Engineer: What is the target?

Analyst: A bacterial protein, or possibly one domain of it, annotated as CD-NTase-associated protein 12/Pycsar effector protein, TIR domain-containing.

Engineer: The target sequence is: MKQIILKEKYPVFVLDVEKNETHYKNCSEIIEFFKEKINSHPTCKYIGEFDHFTHTKEINGEIVPEIKDCKLIIFCFGNKLLNGKITAARPRSISVTEYDDKFEISFLEAPALIANETMENWVKELKNYL

The starting design, a 76-residue minibinder, is: QTFDEYYQDLHELFDVESKEEAQVYLMMQQIVALLRYINSLRRSGSASPEEIQRLENQYDRMWDEKEAKRDAVLNQ

Here is the predicted structure of the unmutated complex.
């Protein structure tokens, strides 16, 4: 999994998962995999899911033709609540975007190195060609 | 802003517990700043291809150093 700088500002972790590299068929299956990982993690809490593709269509927004689906899973890390302001940055999402031949998995860099490593490891597990 | 002031901001707001962890995030900010600088030079056309290449090589080294530091912190 690699890290890029989006819009000259945002460190984002990205992995392309070719459809021939995984047994997962669609965004919903991948979201359920992440939900299982979140629910089994000792300090992580599932919050919800967002169907970004359907939302954007419903508001008559623009979707580039290459994007076939897009879903987010929303959740939170952490075992401390020492400062209310930090909660503005605690909820996290992993994005799953479907193209013809691949899924693109991305998430924003979290302010904790272990959280980023945990999410990287979950995303790497989507590749089943071992 | 000094590194000690930056660390105190991270510690207070984001529960960053060590200066070693804070250093990784500082290195990331420096990488972002260099990228912005390279792109500004490309947009203005004010730098030679050789100068751009040297800066891109520096950018790649800074990523390698940041990843090495990140891995060292995670393996403590």
């Amino acid at each position: 999994m690699k890290q890029i700088i989006l819009k000259e500002k945002y460190p984002v972790f990205v992995l392309d998962v070719e459809k021939n590299e995984t047994h997962y068929k669609n965004c919903s299956e991948i979201i359920e995999f992440f939900k299982e990982k979140i629910n089994s993690h000792p300090t992580c809490k599932y919050i919800g899911e967002f169907d970004h593709f359907t939302h954007t269509k419903e508001i008559n927004g623009e979707i580039v033709p290459e994007i076939k689906d897009c879903k987010l899973i929303i959740f939170c890390f952490g075992n401390k609540l020492l400062n209310g302001k930090i909660t503005a940055a605690r909820p996290r999402s992993i994005s799953v975007t479907e193209y013809d031949d691949k899924f693109e998995i991305s998430f924003l860099e979290a302010p904790a190195l272990i959280a980023n490593e945990t999410m990287e490891n979950w995303v790497k597990e989507l590749k089943n060609y071992l | 802003q000094t590194f000690d002031e930056y660390y105190q901001d991270l510690h207070e707001l984001f529960d960053v517990e060590s200066k070693e962890e804070a250093q990784v995030y500082l290195m990331m900010q420096q990488i972002v700043a260099l990228l912005r600088y390279i792109n500004s030079l490309r947009r203005s056309g004010s730098a030679s291809p050789e100068e751009i290449q040297r800066l891109e090589n520096q950018y790649d080294r800074m990523w390698d150093e940041k990843e090495a530091k990140r891995d060292a912190v995670l393996n403590q």

Where does it sit?

Analyst: Its second and third helices cover the target's strand residues Gln3 and Ile5, loop residue Glu8 and helical Leu113. Its first helix and the following loop lie near the target's Lys80, Asn83 and Arg90. Every structure and binding outcome here comes from computation rather than measurement.

Engineer: Should the first round, F14V+K66E, be considered a downgrade from the start?

Analyst: Yes, a large predicted downgrade. The binder's Phe14 rested against the target's Ile86, Ala89 and Pro111, and its Lys66 hydrogen-bonded to the target's Gln3. Valine is smaller and glutamate reverses the charge, but the variant cannot be placed reliably, and either mutation could be responsible.

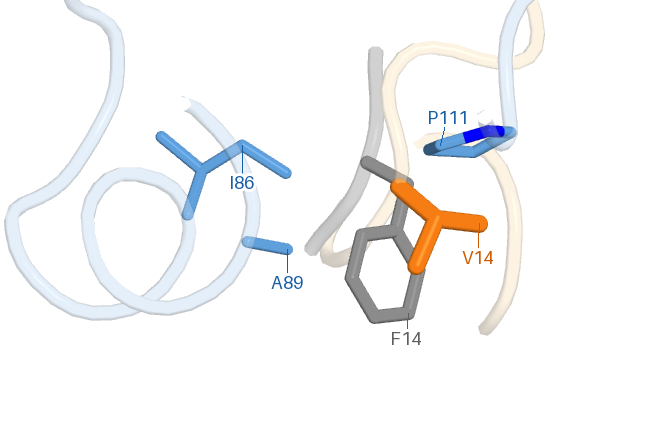
F14V beside the target's Ile86, Ala89 and Pro111, with the old side chain gray, the new one orange and target residues blue. Here and below, any dashes link polar atoms that lie close in one sampled model; the discussion ignores those that don't recur across predictions.

Engineer: Tighter or looser binding after R70H?

Analyst: Much looser, by prediction, with no dependable pose. The binder's Arg70, in helix three, lay against the target's Leu113 and formed a salt bridge with Glu120. Histidine, shorter and mostly neutral, probably cannot do both jobs.

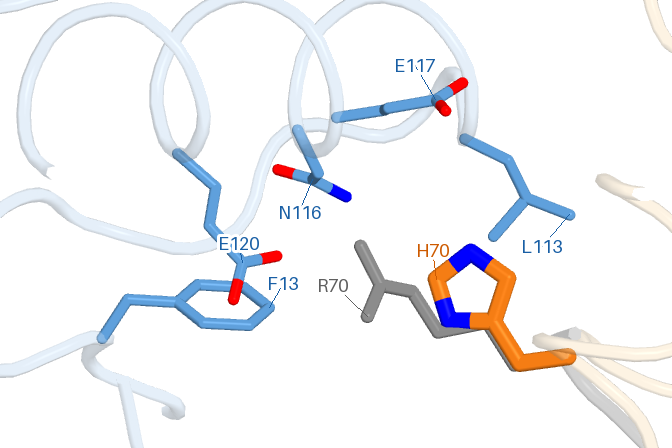
R70H near the target's Leu113, Glu117 and Glu120.

Engineer: Does R43F+L74M compromise recognition of the target?

Analyst: Yes, predicted recognition is compromised and the pose becomes uncertain. Phenylalanine cannot keep the salt bridge from the binder's Arg43 to the target's Glu8. Flexible methionine may also fit less snugly where Leu74 met the target's Leu113, Ile114 and Glu117. The two effects cannot be separated.

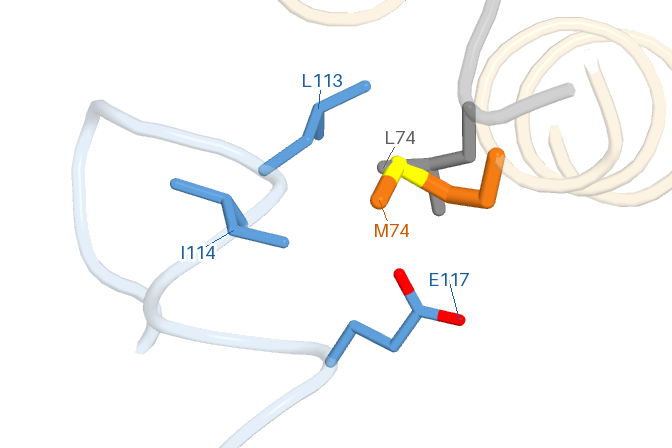
L74M beside the target's Leu113, Ile114 and Glu117.

Engineer: Is the L13W variant a stronger binder?

Analyst: No, it is expected to bind about as well. The binder's Leu13, in helix one, only grazed the target's Asn83, Lys85 and Ile86. Tryptophan leans on the first two, but covering these polar residues apparently earns little.

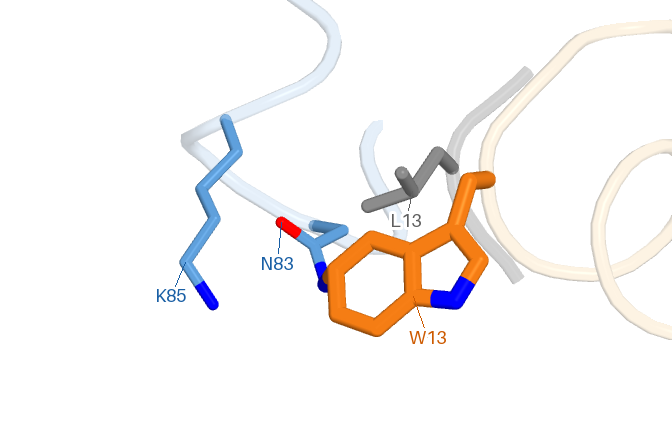
L13W beside the target's Asn83 and Lys85.

Engineer: Does L35V+K66T weaken the interaction?

Analyst: Yes, severely in the prediction, leaving no trustworthy pose. Both side chains shorten, so they may fall short of the target's Ile5, which the binder's Leu35 touched, and Gln3, which its Lys66 bonded to. Lys66 has now changed in two unfavorable pairs, which is suggestive without isolating it.

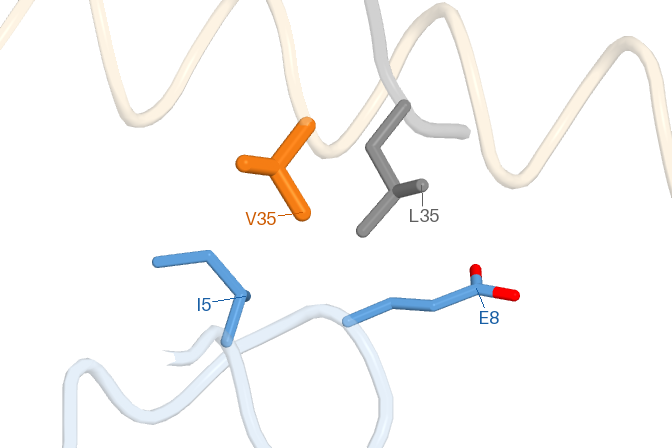
L35V near the target's Ile5 and Glu8.

Engineer: Is W63T a downgrade from the running best, which is still the start?

Analyst: Yes, a predicted downgrade, with the placement in doubt. The binder's Trp63, in helix three, covered the target's Gln3 and Ile5. A small threonine presumably leaves that stretch of strand exposed.

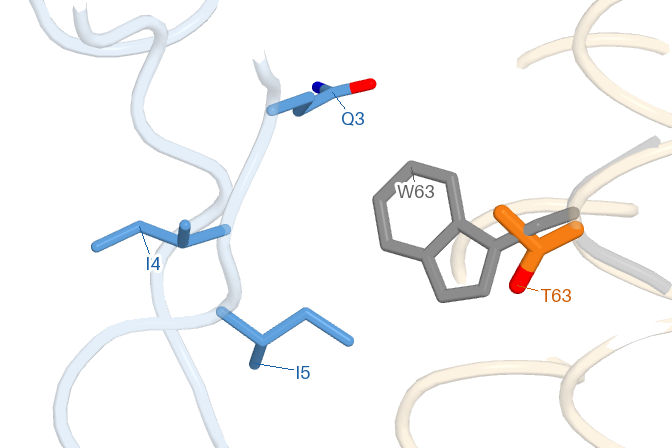
W63T beside the target's Gln3, Ile4 and Ile5.

Engineer: Tighter or looser after F14Y+D15G?

Analyst: Neither, really, as modelled. In the binder's loop, Tyr14 keeps the target's Ile86 and Pro111 but loses Ala89. Gly15 gives up the salt bridge to the target's Arg90 and merely brushes Lys80. That bridge seems dispensable, at least in this pairing.

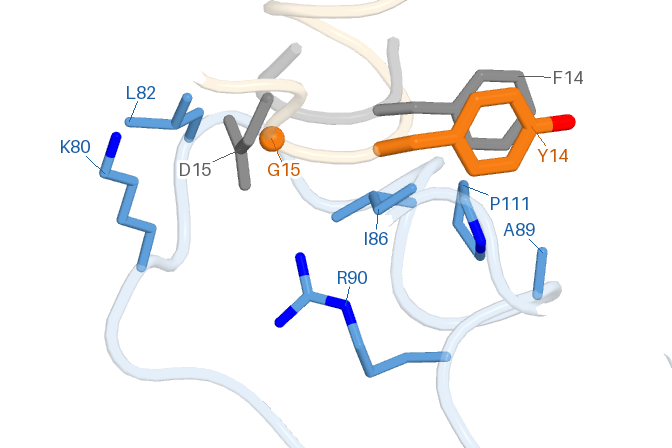
F14Y+D15G among the target's Lys80, Ile86, Arg90 and Pro111.

Engineer: Does F14T compromise recognition?

Analyst: No, predicted recognition improves, making this the running best. Thr14 leaves the target's Ile86 and Ala89, keeps Pro111 and gains a backbone hydrogen bond to Lys80. The binder's His11 also bonds to that lysine, while its Glu12 and Leu13 settle against the target's Leu82 and Asn83, respectively.

The binder loses Asp15's salt bridge and Tyr25's hydrogen bonds to the backbone of the target's Ala110 and Ala112. My inference is that a small polar residue lets the loop reseat more favorably.

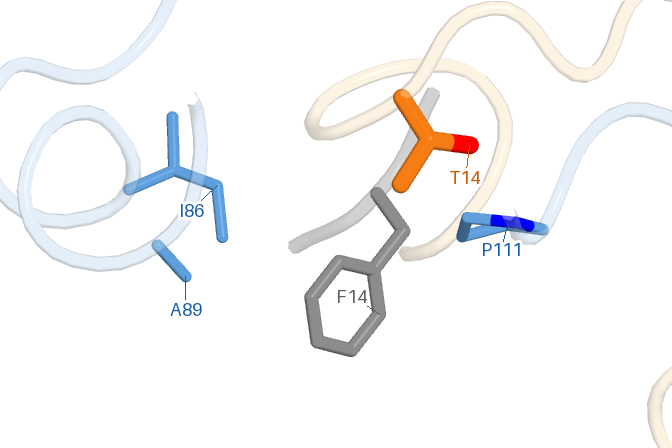
F14T near the target's Ile86, Ala89 and Pro111.

Engineer: With F14T carried forward, does H11Y make a stronger binder?

Analyst: No, a weaker one is predicted. Tyr11 keeps the backbone bond to the target's Lys80 and adds packing against Lys80 and Leu82, while the binder's Tyr25 recovers its bonds. However, the binder's Glu12 leaves Leu82, and its Leu13 and Asp15 lose hydrogen bonds to the target's Arg90 and Gly78. Those losses may outweigh the gains.

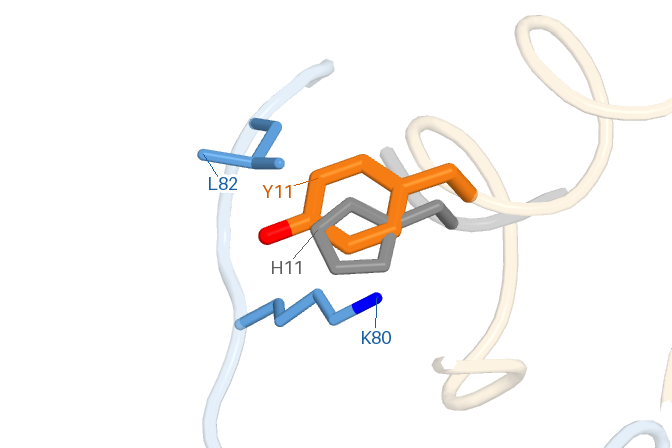
H11Y beside the target's Lys80 and Leu82.

Engineer: Does L35N weaken the interaction?

Analyst: Yes, the computed interaction weakens. The binder's Leu35, in helix two, was touching the target's Ile5 and Glu8. Asparagine keeps only Ile5, and a polar amide is probably a poor partner for it. The distant contacts that the binder's His11, Glu12 and Leu13 gained with F14T also disappear.

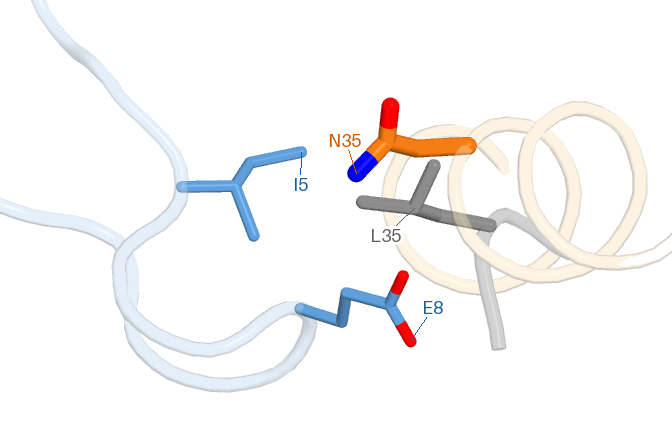
L35N near the target's Ile5 and Glu8.

Engineer: Should E12G count as a downgrade from the running best?

Analyst: Yes, a predicted downgrade. The binder's Glu12 lay against the target's Leu82, whereas glycine offers only a backbone bond to Asn83. The binder's His11 releases the target's Lys80 and Asp15 pairs with Arg90 again, resembling the starting arrangement. Glycine may also loosen helix one.

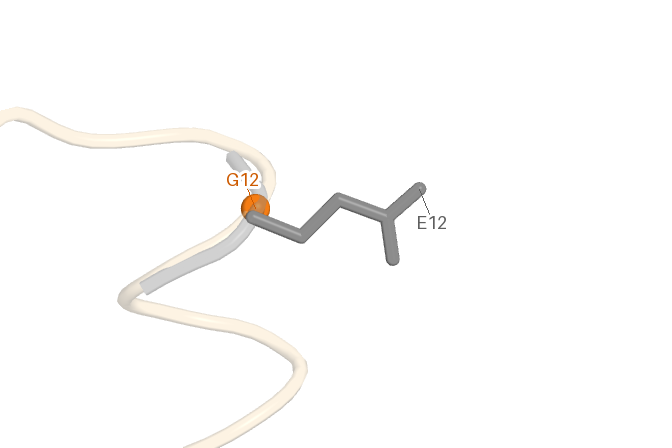
E12G with the old binder laid onto the new pose, and no target residue close enough to draw.

Engineer: Tighter or looser after H11Y+E21D?

Analyst: Tighter, by prediction, and both mutations join the running best. Tyr11 again engages the target's Lys80 and Leu82. Asp21, in helix two, still touches the target's Leu113 but loses glutamate's hydrogen bond to its backbone. The binder's Glu12 and Asp15 gain hydrogen bonds to the target's Asn83 and Asn79, while its Glu17 loses a salt bridge to Lys80.

Since H11Y alone fared worse, E21D makes the difference alongside Tyr11, perhaps by giving the loop room to settle. E21D by itself is untested.

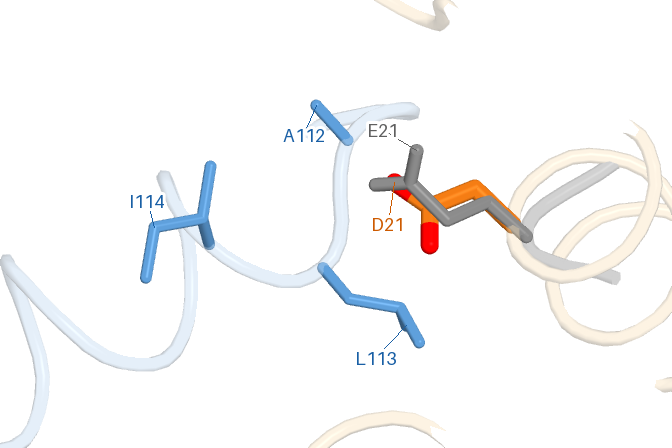
E21D beside the target's Ala112, Leu113 and Ile114.

Engineer: Does E67W compromise recognition?

Analyst: No, modelled recognition improves, so Trp67 enters the running best. The binder's Glu67, in helix three, scarcely reached the target's Gln3. Tryptophan lies against both Gln3 and Phe13, plausibly burying additional aromatic surface, although the binder's Val32 loses touch with the target's Lys9.

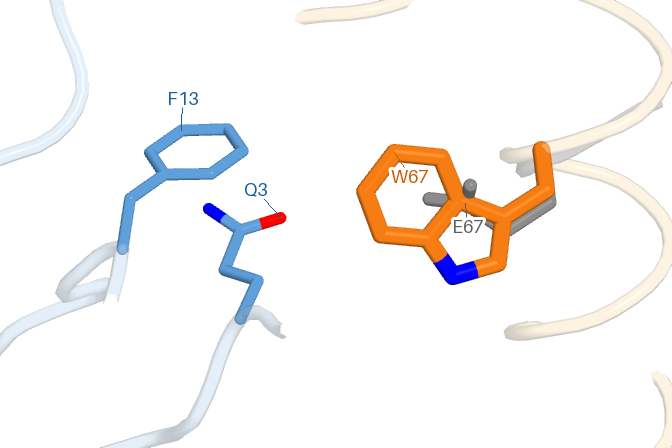
E67W beside the target's Gln3 and Phe13.

Engineer: Is the Y11L+D21W variant a stronger binder?

Analyst: No, it is predicted to be far weaker. Leu11 makes no lasting contact where tyrosine held the target's Lys80 and Leu82. Trp21 touches the target's Ala112 and Leu113 and bonds to the Pro111 backbone, yet the binder's Glu12 and Leu13 stop packing against the target's Asn83. Either mutation could be unsettling helix one.

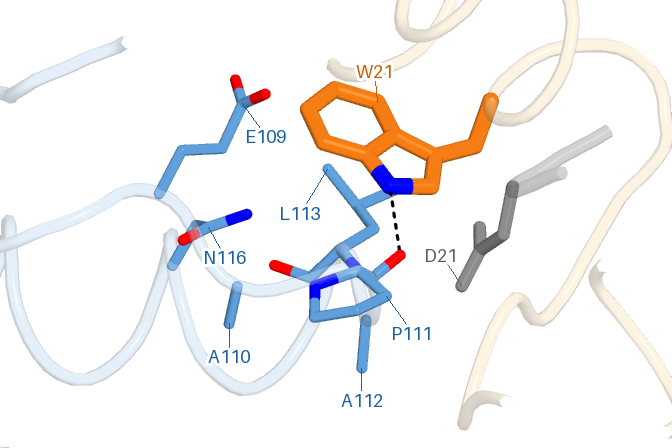
D21W near the target's Pro111, Ala112 and Leu113.

Engineer: Does D15R+M28A weaken the interaction?

Analyst: Yes, greatly in the prediction, and no reliable pose emerges. The binder's Asp15 bonded to the backbone of the target's Gly78 and Asn79, where a long, positive arginine may fit badly. Alanine lacks the reach of Met28, which spanned the target's Ile5, Pro11 and Glu109. Neither mutation can be singled out.

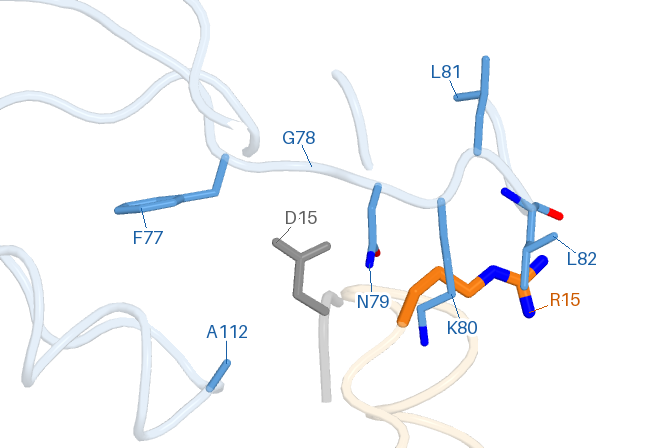
D15R near the target's Gly78, Asn79 and Lys80, with the variant laid onto the earlier design's pose.

Engineer: Is D21Y a downgrade from the running best?

Analyst: Yes, a large predicted downgrade. Tyr21 keeps the target's Leu113 and adds Ile114, but the binder's Tyr11 loses its backbone bond to the target's Lys80. Bulk here may shift the binder, which would also fit the Trp21 variant, though the contacts hardly explain so large a drop.

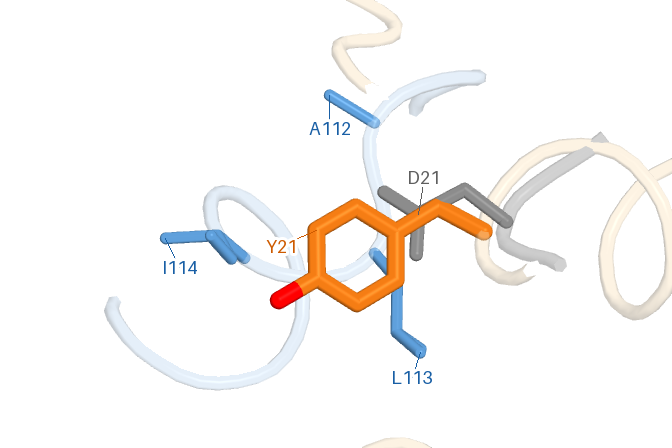
D21Y beside the target's Ala112, Leu113 and Ile114.

Engineer: Which design is best overall?

Analyst: H11Y+F14T+E21D+E67W, which has a confidently modelled interface and is predicted to bind far better than the start. Its sequence is: QTFDEYYQDLYELTDVESKEDAQVYLMMQQIVALLRYINSLRRSGSASPEEIQRLENQYDRMWDEKWAKRDAVLNQ

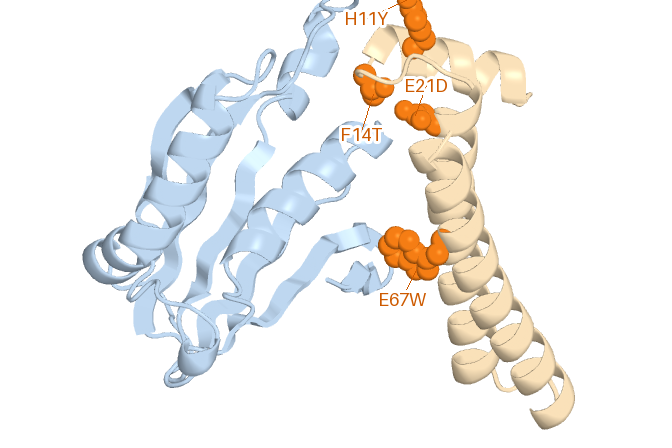
The whole final complex, with the target pale blue, the binder pale orange and side chains that differ from the start as orange spheres.

Engineer: What does this target want from a binder?

Analyst: The predictions favor broad nonpolar cover over the target's Gln3, Ile5 and Phe13, from the binder's Trp63, Trp67 and Leu35. They favor the binder's Arg70, long and positive, spanning the target's Leu113 and Glu120. Along the target's loop from Gly78 to Asn83, they favor hydrogen bonds and close packing from the binder's Glu12, a small polar Thr14, and Tyr11 provided it comes with a short Asp21.

The binder's Asp15, Met28, Arg43, Lys66 and Leu74 are prudent to keep, though they were changed only in pairs. The predictions discourage shrinking binder positions 63 or 70, or placing asparagine at 35, glycine at 12 or a bulky aromatic at 21. Extra contact is not enough by itself, since several variants gain it locally while losing their hold on the target's loop.